Biochemist: The starting design is an antibody Fv against a co-chaperone protein HscB homolog from Thiotrichales. How does it sit?

Target: MLQDLPRDWFALFGLPVQFELDSALLKQRFCELQARYHPDRYAQASEQERRLAVQVTAFLNEAHSTLRQPRLRARYLLERAGLKFNDERDTLSDTAFLMQQIEWREAIETAEEAAEPLAALEQVTKNLKAELQDLEQHFAQAWQAQAYTEAKTTWLKMRFYERLREDAQSRLERLEDEA

Starting Fv: VH: DVQLQESGPSLVKPSQTLSLTCSVTGDSISSGLWSWIRKFPGNRLEYMGYVFSGDLFYYNPSLKSRISITRDTSKNQYYLDLNSVTTEDTATYYCANRSLSYWGQGTLVTVSA VL: DIVLTQSPATLSVTPGNSVSLSCRASQSSRFSLHWYQQKSHESPRLLIKYITIKLSGIPSRFSGSGSGTDFTLSINSVETEDFGMYFCQQRHGVEFTFGGGTKLEIK

In silico complex, binder last:
Amino acid sequence: MLQDLPRDWFALFGLPVQFELDSALLKQRFCELQARYHPDRYAQASEQERRLAVQVTAFLNEAHSTLRQPRLRARYLLERAGLKFNDERDTLSDTAFLMQQIEWREAIETAEEAAEPLAALEQVTKNLKAELQDLEQHFAQAWQAQAYTEAKTTWLKMRFYERLREDAQSRLERLEDEA
Amino acid sequence: DVQLQESGPSLVKPSQTLSLTCSVTGDSISSGLWSWIRKFPGNRLEYMGYVFSGDLFYYNPSLKSRISITRDTSKNQYYLDLNSVTTEDTATYYCANRSLSYWGQGTLVTVSA
Amino acid sequence: DIVLTQSPATLSVTPGNSVSLSCRASQSSRFSLHWYQQKSHESPRLLIKYITIKLSGIPSRFSGSGSGTDFTLSINSVETEDFGMYFCQQRHGVEFTFGGGTKLEIK
Repeated sequence: MLQDLPRDWFALFGLPVQFELDSALLKQRFCELQARYHPDRYAQASEQERRLAVQVTAFLNEAHSTLRQPRLRARYLLERAGLKFNDERDTLSDTAFLMQQIEWREAIETAEEAAEPLAALEQVTKNLKAELQDLEQHFAQAWQAQAYTEAKTTWLKMRFYERLREDAQSRLERLEDEA
Repeated sequence: DVQLQESGPSLVKPSQTLSLTCSVTGDSISSGLWSWIRKFPGNRLEYMGYVFSGDLFYYNPSLKSRISITRDTSKNQYYLDLNSVTTEDTATYYCANRSLSYWGQGTLVTVSA
Repeated sequence: DIVLTQSPATLSVTPGNSVSLSCRASQSSRFSLHWYQQKSHESPRLLIKYITIKLSGIPSRFSGSGSGTDFTLSINSVETEDFGMYFCQQRHGVEFTFGGGTKLEIK
């Protein structure tokens, strides 16, 4: 059961090995596999078969969750290409980028204290989302060109923007709840 | 409230070094980014550079090796040194904080023989 | 080099009328564009940060807009205290750049 499934997650869902992904096809393939291995289909099976069905479902959920999220998909691709990651040691030395991140944090703080803070935070959040989408496109180009060092640098930059989006969204939700 | 105040000579001879001090109150210069800007007689603003916490700084390439921006955190002051000045360096010099939201009042420096 | 081109260089307006000041950037940005006012014998005053964000105490008649490379400062119903120089400023990484300025003067 679990041993019969491809260990490469792109192969598991019948997808090409690339960063660009057909989200509808991923959802379709996930739903098909999930229905096939759902524990409810094994309610009358042996205890061993029911436990295997749960393990397969957990495997499918992990694979789907990783591939549907661009930053996690990017990391998976880089790991598949043999790059090693150290979350504590992998840092950016790009001073211009780091100074820009400080400015983005100031923009979030300024928006929260603006005359119309909800509208300002919504605009900053939209702009951060657009920046992240540009990084995703850059990652796709670097990956396709087999520029793996550039691709990893781009992946690290995605993490900074995801953290900025989370901060801006958290402040936006807090203000909406207080209203 | 953050306040910045420039001090130094108002007249400097060509080929000498222009040295200015920015005194900061209401915030610590041990963190953040601290800037120098100048305004030429024709109302053109030029960003000159900054000093940042740690060992980081930036200088406008047009000023290259002529400029040095340093700080003394114990005095809460930072400094501009501009070497080999010419009459083209005649300007009003401002210090400002990271966001350029707090500016000093400015000091006019004339470079003349 | 990053270049900010402000136009017009001088704008004459009768108080009560509305104006738009243009800033065109050589590099695109979604957030790094700021507007300053400088009156005679004063330090620059920050009006708008990050394209559209109006600081506390800035009159409601001021607004900022734009995206990419084209940015606008709008002043609805200009008042006599609004005359002076207006500068845009952009930061890309470590590089800070000011525009050449627009002089807003009484017609």

Structural biologist: Every structure and binding outcome here is computed rather than measured. H: and L: mark the binder's heavy and light chains, and target residues have no prefix. Numbering is sequential along each chain, not by an antibody scheme.

The Fv lies across an acidic, mostly helical surface. H:Arg98 forms a salt bridge with Glu106, L:Arg91 with Glu103, and L:Arg30 with Glu131 and Asp134. L:Tyr50 hydrogen-bonds to Glu106 and the Glu103 backbone. H:Tyr50 and H:Phe52 cover Met99, L:Phe31 meets Gln100, Glu103 and Trp104, and L:Ile53 rests on Thr110 and Ala111.

Biochemist: What comes of L:lysine 54 to arginine with L:valine 94 to leucine?

Structural biologist: The modelled interface improves, and this variant becomes the parent sequence. Lysine only grazed the target loop, whereas L:Arg54 makes a backbone hydrogen bond with Ala115 and a salt bridge with Glu116. L:Leu94 reaches Thr95 and Met99, which the shorter valine missed. Either replacement could supply the gain.

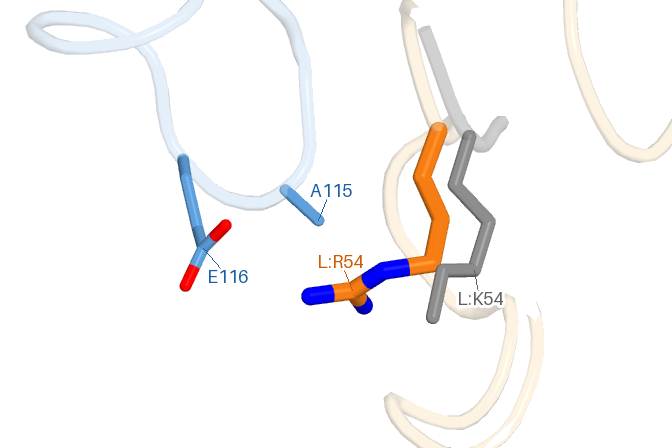
L:lysine 54 to arginine beside Ala115 and Glu116, with the old side chain gray, the new one orange and target residues blue. Each close-up shows one of several predicted models, with close polar atoms joined by dashes; the text counts only contacts that most of the models share.

Biochemist: And L:lysine 49 to arginine with L:leucine 94 to serine?

Structural biologist: That variant underperforms badly in silico. Framework residue L:Arg49 keeps lysine's Glu106 salt bridge and Thr110 contact, but small, polar L:Ser94 lets go of Thr95 and Met99. That loss is the likelier cause, though packing around Glu103 and Glu106 also thins.

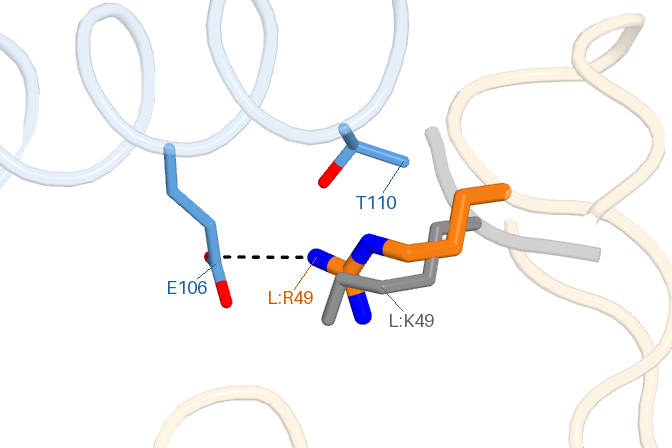
L:lysine 49 to arginine, with Glu106 and Thr110.

Biochemist: How about H:serine 99 to threonine, L:arginine 30 to lysine and L:leucine 55 to tyrosine?

Structural biologist: The modelled interface deteriorates sharply. H:Thr99 gains packing against Glu106, L:Lys30 moves the salt bridge from Glu131 to Asp134, and L:Tyr55 stays peripheral, while L:Ile53 loses Thr110. These modest changes do not explain so large a drop.

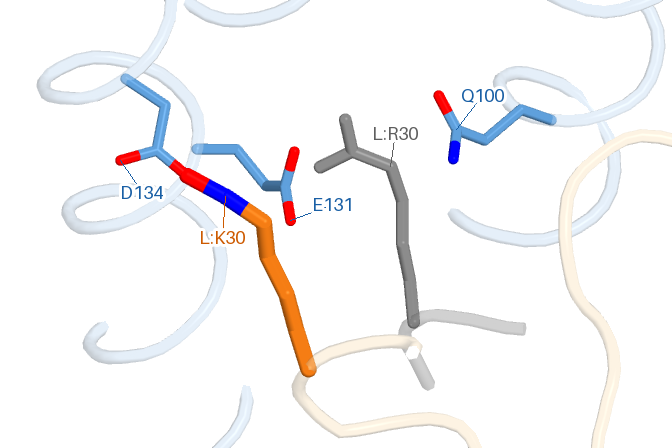
L:arginine 30 to lysine, with Gln100, Glu131 and Asp134.

Biochemist: What about H:arginine 98 to tyrosine, L:phenylalanine 31 to asparagine and L:glutamate 95 to leucine?

Structural biologist: By the model, it is less likely to bind, and it sits differently. H:Tyr98 keeps Ile102 but offers Glu106 a neutral hydrogen bond in place of a salt bridge. L:Asn31 loses the ring's packing against Glu103 and Trp104. Neither residue at L:95 makes lasting contact.

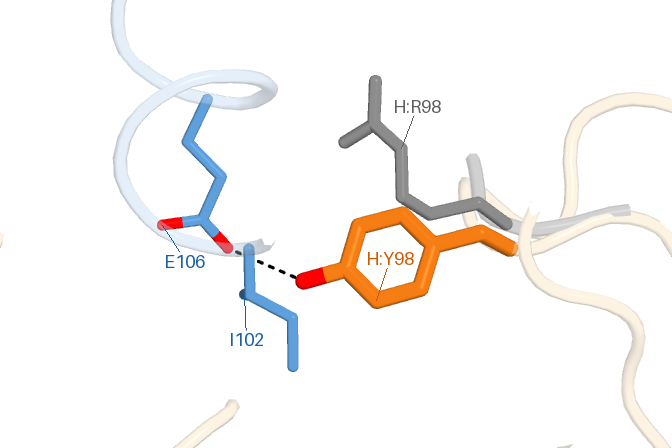
H:arginine 98 to tyrosine near Ile102 and Glu106, with the parent overlaid on the variant's pose.

Biochemist: Suppose H:arginine 98 to tyrosine comes with H:phenylalanine 52 to leucine?

Structural biologist: This also underperforms in silico. Here H:Tyr98 merely brushes Met99, giving up both Glu106 and Ile102, and H:Leu52 loses phenylalanine's hold on Met99 and Ile102. Charge pairing and hydrophobic cover vanish together, so both may matter.

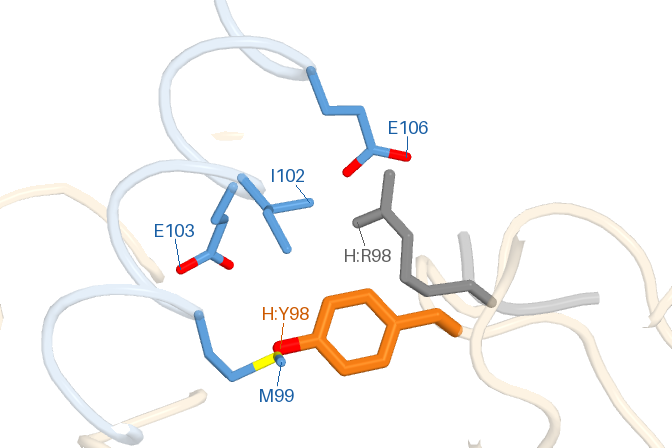
H:arginine 98 to tyrosine, with Met99, Ile102, Glu103 and Glu106.

Biochemist: And H:tyrosine 50 to threonine with H:arginine 98 to isoleucine?

Structural biologist: Binding is far less likely, by the model, and no reliable pose emerges. In the parent, H:Tyr50 only skims Met99 while H:Arg98 pairs with Glu106, so I suspect the missing charge, without new contacts to confirm it.

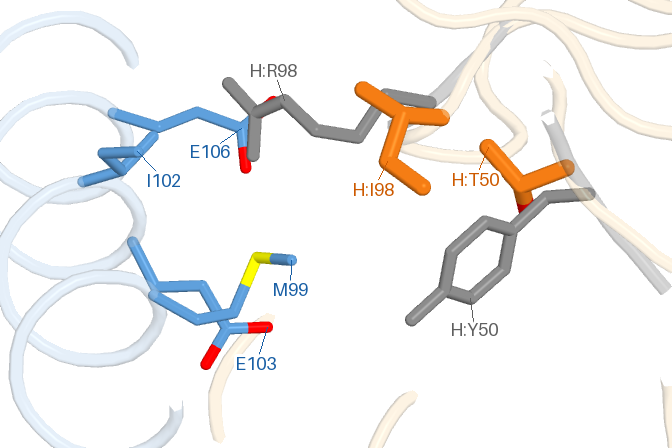
H:arginine 98 to isoleucine and H:tyrosine 50 to threonine, overlaid on the parent's pose near Met99, Ile102, Glu103 and Glu106.

Biochemist: What of H:arginine 98 to isoleucine, L:phenylalanine 31 to valine and L:leucine 55 to alanine?

Structural biologist: The modelled interface deteriorates greatly, and the Fv shifts. H:Ile98 leaves Ile102 and Glu106, L:Val31 leaves Glu103 and Trp104, and L:Ala55 loses an already faint contact. L:Arg91 picks up Glu106 as L:Lys49 releases it, apparently too little to compensate.

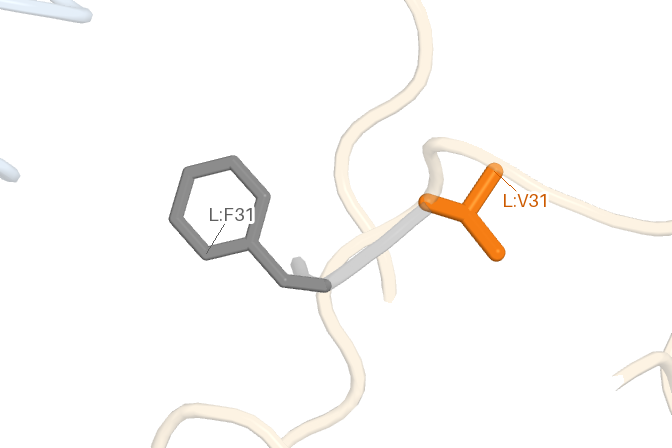
L:phenylalanine 31 to valine, with the parent overlaid on the variant's pose.

Biochemist: How do L:arginine 54 to phenylalanine and L:arginine 91 to tyrosine fare?

Structural biologist: Together they underperform by a wide margin in silico. L:Phe54 loses the Ala115 backbone bond and Glu116 salt bridge. L:Tyr91 leaves Met99 and touches Glu103 without balancing its charge. Neutral rings seem poor substitutes beside these glutamates.

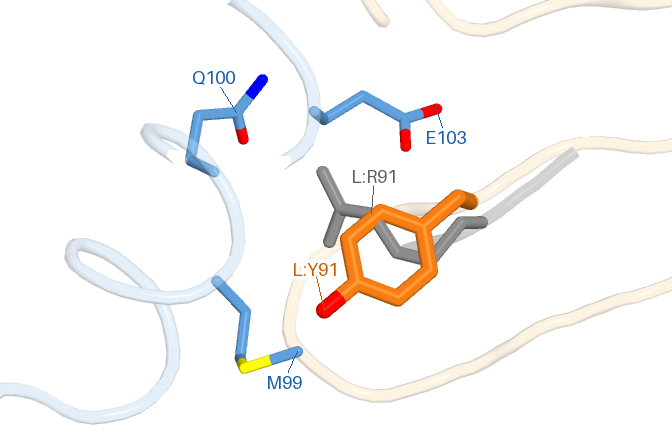
L:arginine 91 to tyrosine, with Met99, Gln100 and Glu103.

Biochemist: And L:arginine 54 to isoleucine with L:leucine 94 to methionine?

Structural biologist: The model makes this variant less likely to bind. L:Ile54 keeps the backbone bond to Ala115 but cannot pair with Glu116. L:Met94 hardly meets Met99 and misses Thr95, suggesting that shape matters there as well as hydrophobicity.

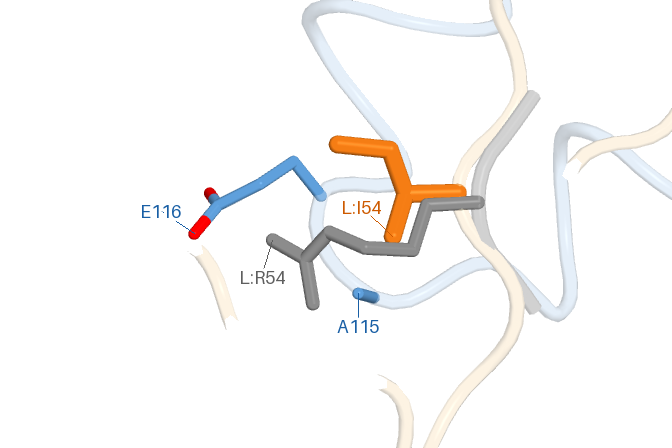
L:arginine 54 to isoleucine, with Ala115 and Glu116.

Biochemist: What happens with L:tyrosine 50 to isoleucine and L:leucine 94 to phenylalanine?

Structural biologist: It underperforms severely in silico and cannot be placed with confidence. The parent's L:Tyr50 lies against Glu103, Glu106 and Ala107, hydrogen-bonding to the first two. Isoleucine has neither ring nor hydroxyl, a plausible cause, although the extra bulk at L:94 may contribute.

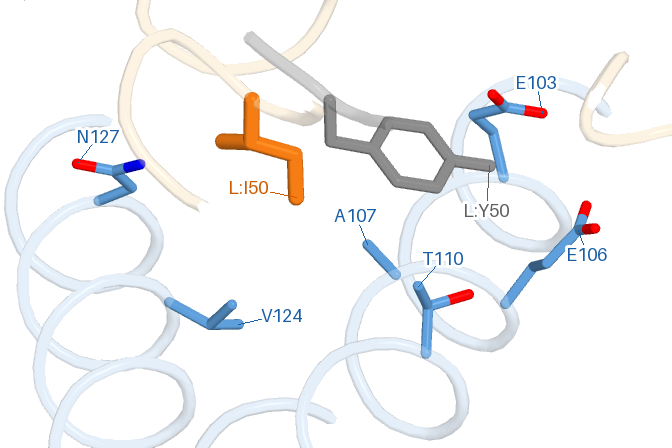
L:tyrosine 50 to isoleucine, with target residues including Glu103, Glu106 and Ala107.

Biochemist: How about H:tyrosine 50 to proline, L:tyrosine 50 to lysine and L:threonine 52 to tryptophan?

Structural biologist: It is much less likely to bind, by the model, again with no dependable pose. L:Tyr50's central contacts are at stake, proline may distort the heavy chain, and tryptophan adds bulk where threonine just reached Gln123. These effects cannot be separated.

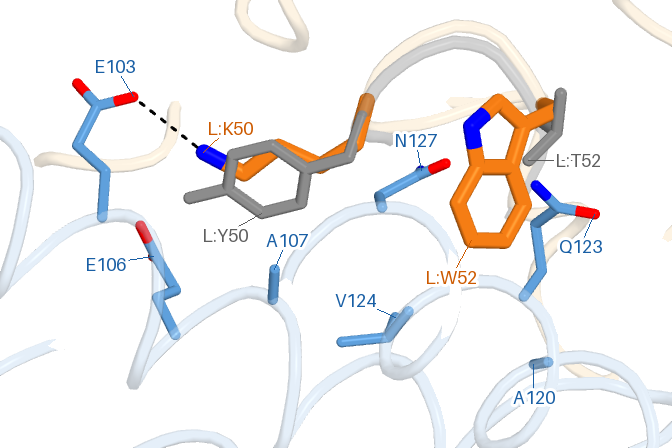
L:tyrosine 50 to lysine and L:threonine 52 to tryptophan, with target residues including Glu103, Glu106 and Gln123.

Biochemist: And H:leucine 33 to tyrosine with L:leucine 55 to phenylalanine?

Structural biologist: The variant underperforms heavily in silico, and its placement is uncertain. In the parent, H:Leu33 rests on Met99 and L:Leu55 grazes Thr110 and Ala115. Larger rings may not fit, but no contacts are available to show that.

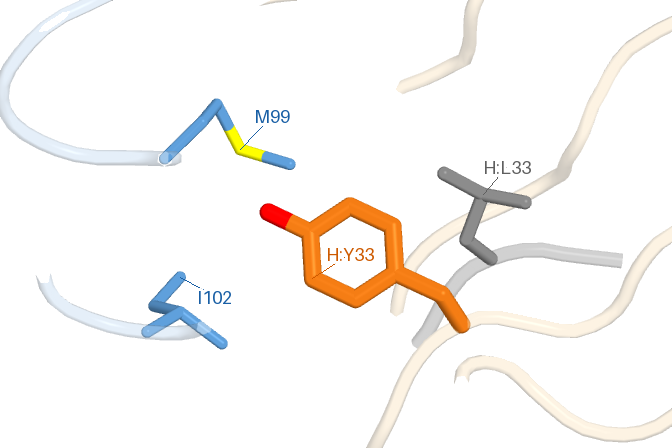
H:leucine 33 to tyrosine, with Met99 and Ile102.

Biochemist: What of H:serine 53 to tryptophan, H:leucine 56 to asparagine and L:phenylalanine 31 to leucine?

Structural biologist: It outperforms the parent in silico, and all three replacements enter the parent sequence. Serine had no stable contact, whereas H:Trp53 spreads over hydrophobic Met99 and Ile102. H:Asn56 releases Thr95, which H:Phe52 takes up. L:Leu31 preserves the packing against Glu103 and Trp104, and L:Arg30 gains Asn127. The tryptophan is an appealing explanation, but no variant isolates it.

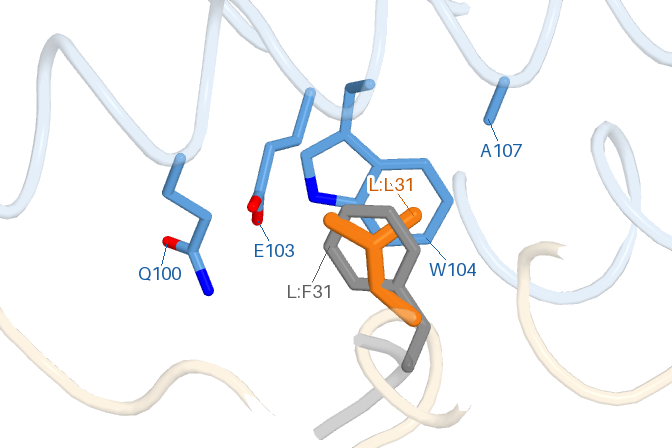
L:phenylalanine 31 to leucine, with Gln100, Glu103, Trp104 and Ala107.

Biochemist: What follows from H:arginine 98 to leucine, L:tyrosine 50 to leucine and L:arginine 54 to asparagine?

Structural biologist: The modelled interface deteriorates steeply. H:Leu98 loses the Glu106 salt bridge, and L:Asn54 the one to Glu116, though its backbone still bonds to Ala115. L:Leu50 retains only Ala107, without tyrosine's hydrogen bonds. Stripping partners from these glutamates probably accounts for the drop.

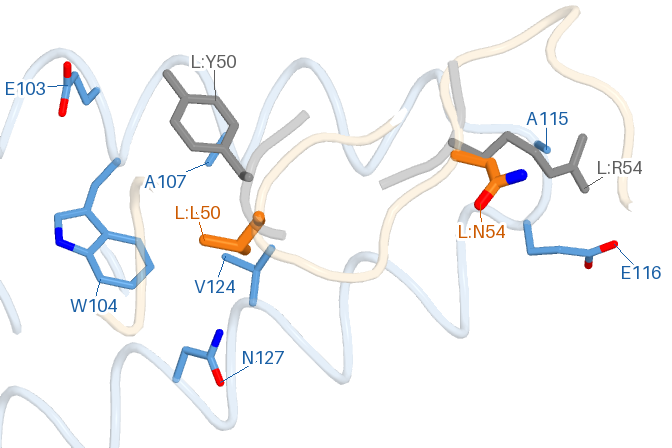
L:tyrosine 50 to leucine and L:arginine 54 to asparagine, with target residues including Glu103, Ala107, Ala115 and Glu116.

Biochemist: And L:lysine 49 to arginine, L:arginine 91 to lysine and L:glycine 93 to valine?

Structural biologist: Binding becomes less likely, by the model. L:Arg49 hydrogen-bonds to Thr110 instead of pairing with Glu106. L:Lys91 keeps the Glu103 salt bridge but loses Met99 and Gln100. L:Val93 settles on Ala96, while heavy-chain contacts with Met99 and Thr95 fall away. Preserving charge is apparently not enough.

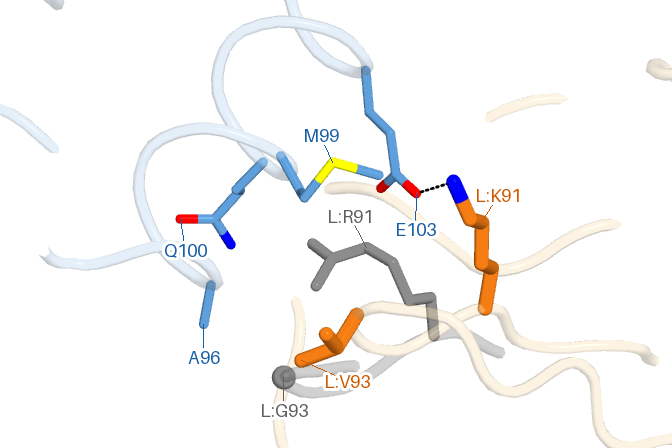
L:arginine 91 to lysine and L:glycine 93 to valine, with Ala96, Met99, Gln100 and Glu103.

Biochemist: Suppose L:glycine 93 to valine comes with L:leucine 94 to phenylalanine?

Structural biologist: That underperforms in silico. L:Val93 again meets Ala96, which glycine only brushed, and L:Phe94 keeps Thr95 and Met99 but not Ala96. Meanwhile H:Leu33 and H:Tyr50 lose Met99, and H:Phe52 loses Thr95. Bulk in this loop may nudge the heavy chain away.

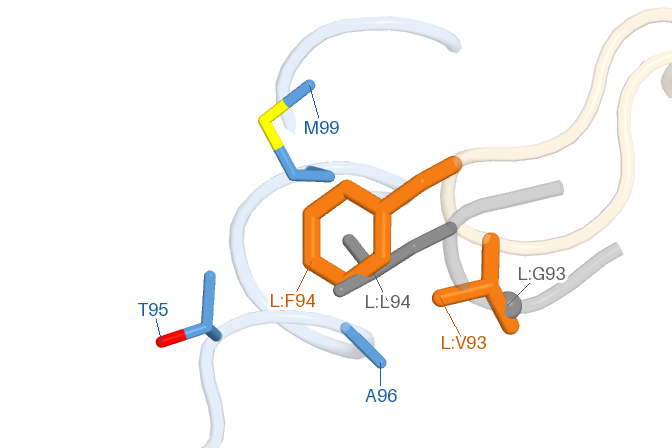
L:leucine 94 to phenylalanine and L:glycine 93 to valine, with Thr95, Ala96 and Met99.

Biochemist: How about L:serine 56 to asparagine with L:leucine 94 to tryptophan?

Structural biologist: The modelled interface deteriorates. Like serine, L:Asn56 only skirts Glu113, Ala114 and Ala115. L:Trp94 keeps Met99 but loses Thr95 and Ala96, and the same heavy-chain contacts disappear, again consistent with crowding.

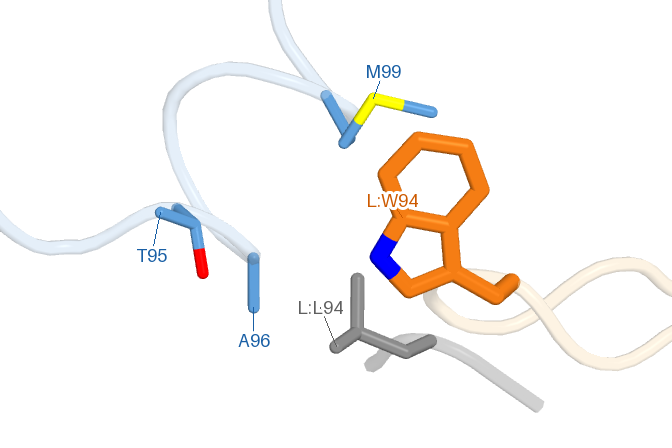
L:leucine 94 to tryptophan, with Thr95, Ala96 and Met99.

Biochemist: Which design comes out best overall?

Structural biologist: The parent sequence carrying H:Trp53, H:Asn56, L:Leu31, L:Arg54 and L:Leu94. It far outperforms the start in silico, with a confidently predicted interface.

Its sequence: VH: DVQLQESGPSLVKPSQTLSLTCSVTGDSISSGLWSWIRKFPGNRLEYMGYVFWGDNFYYNPSLKSRISITRDTSKNQYYLDLNSVTTEDTATYYCANRSLSYWGQGTLVTVSA VL: DIVLTQSPATLSVTPGNSVSLSCRASQSSRLSLHWYQQKSHESPRLLIKYITIRLSGIPSRFSGSGSGTDFTLSINSVETEDFGMYFCQQRHGLEFTFGGGTKLEIK

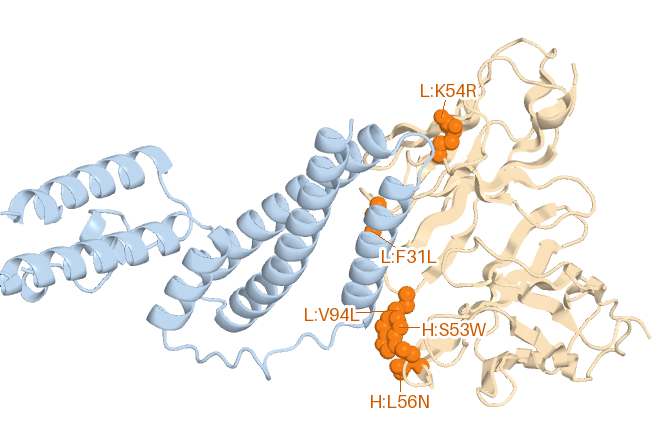
The whole final complex, with the target pale blue, the binder pale orange and side chains that differ from the start as orange spheres.

Biochemist: So what does this target want from a binder?

Structural biologist: Replacements always came in groups, so individual preferences are inferences. The predictions favor positive side chains facing its acidic residues: H:Arg98 and L:Lys49 at Glu106, L:Arg91 at Glu103, L:Arg54 at Glu116, and L:Arg30 at Glu131 and Asp134. They favor tyrosine at L:50 for packing and hydrogen bonding together. They also favor hydrophobic cover: H:Leu33, H:Tyr50, H:Phe52, H:Trp53 and L:Leu94 around Thr95, Met99 and Ile102, leucine or phenylalanine at L:31 against Trp104, and L:Ile53 on Thr110.

They disfavor neutralizing those arginines, assuming lysine and arginine are interchangeable, shrinking L:31 below leucine, and adding bulk at H:33 or L:93. At L:94, they favor leucine over the smaller, more flexible and aromatic alternatives tried.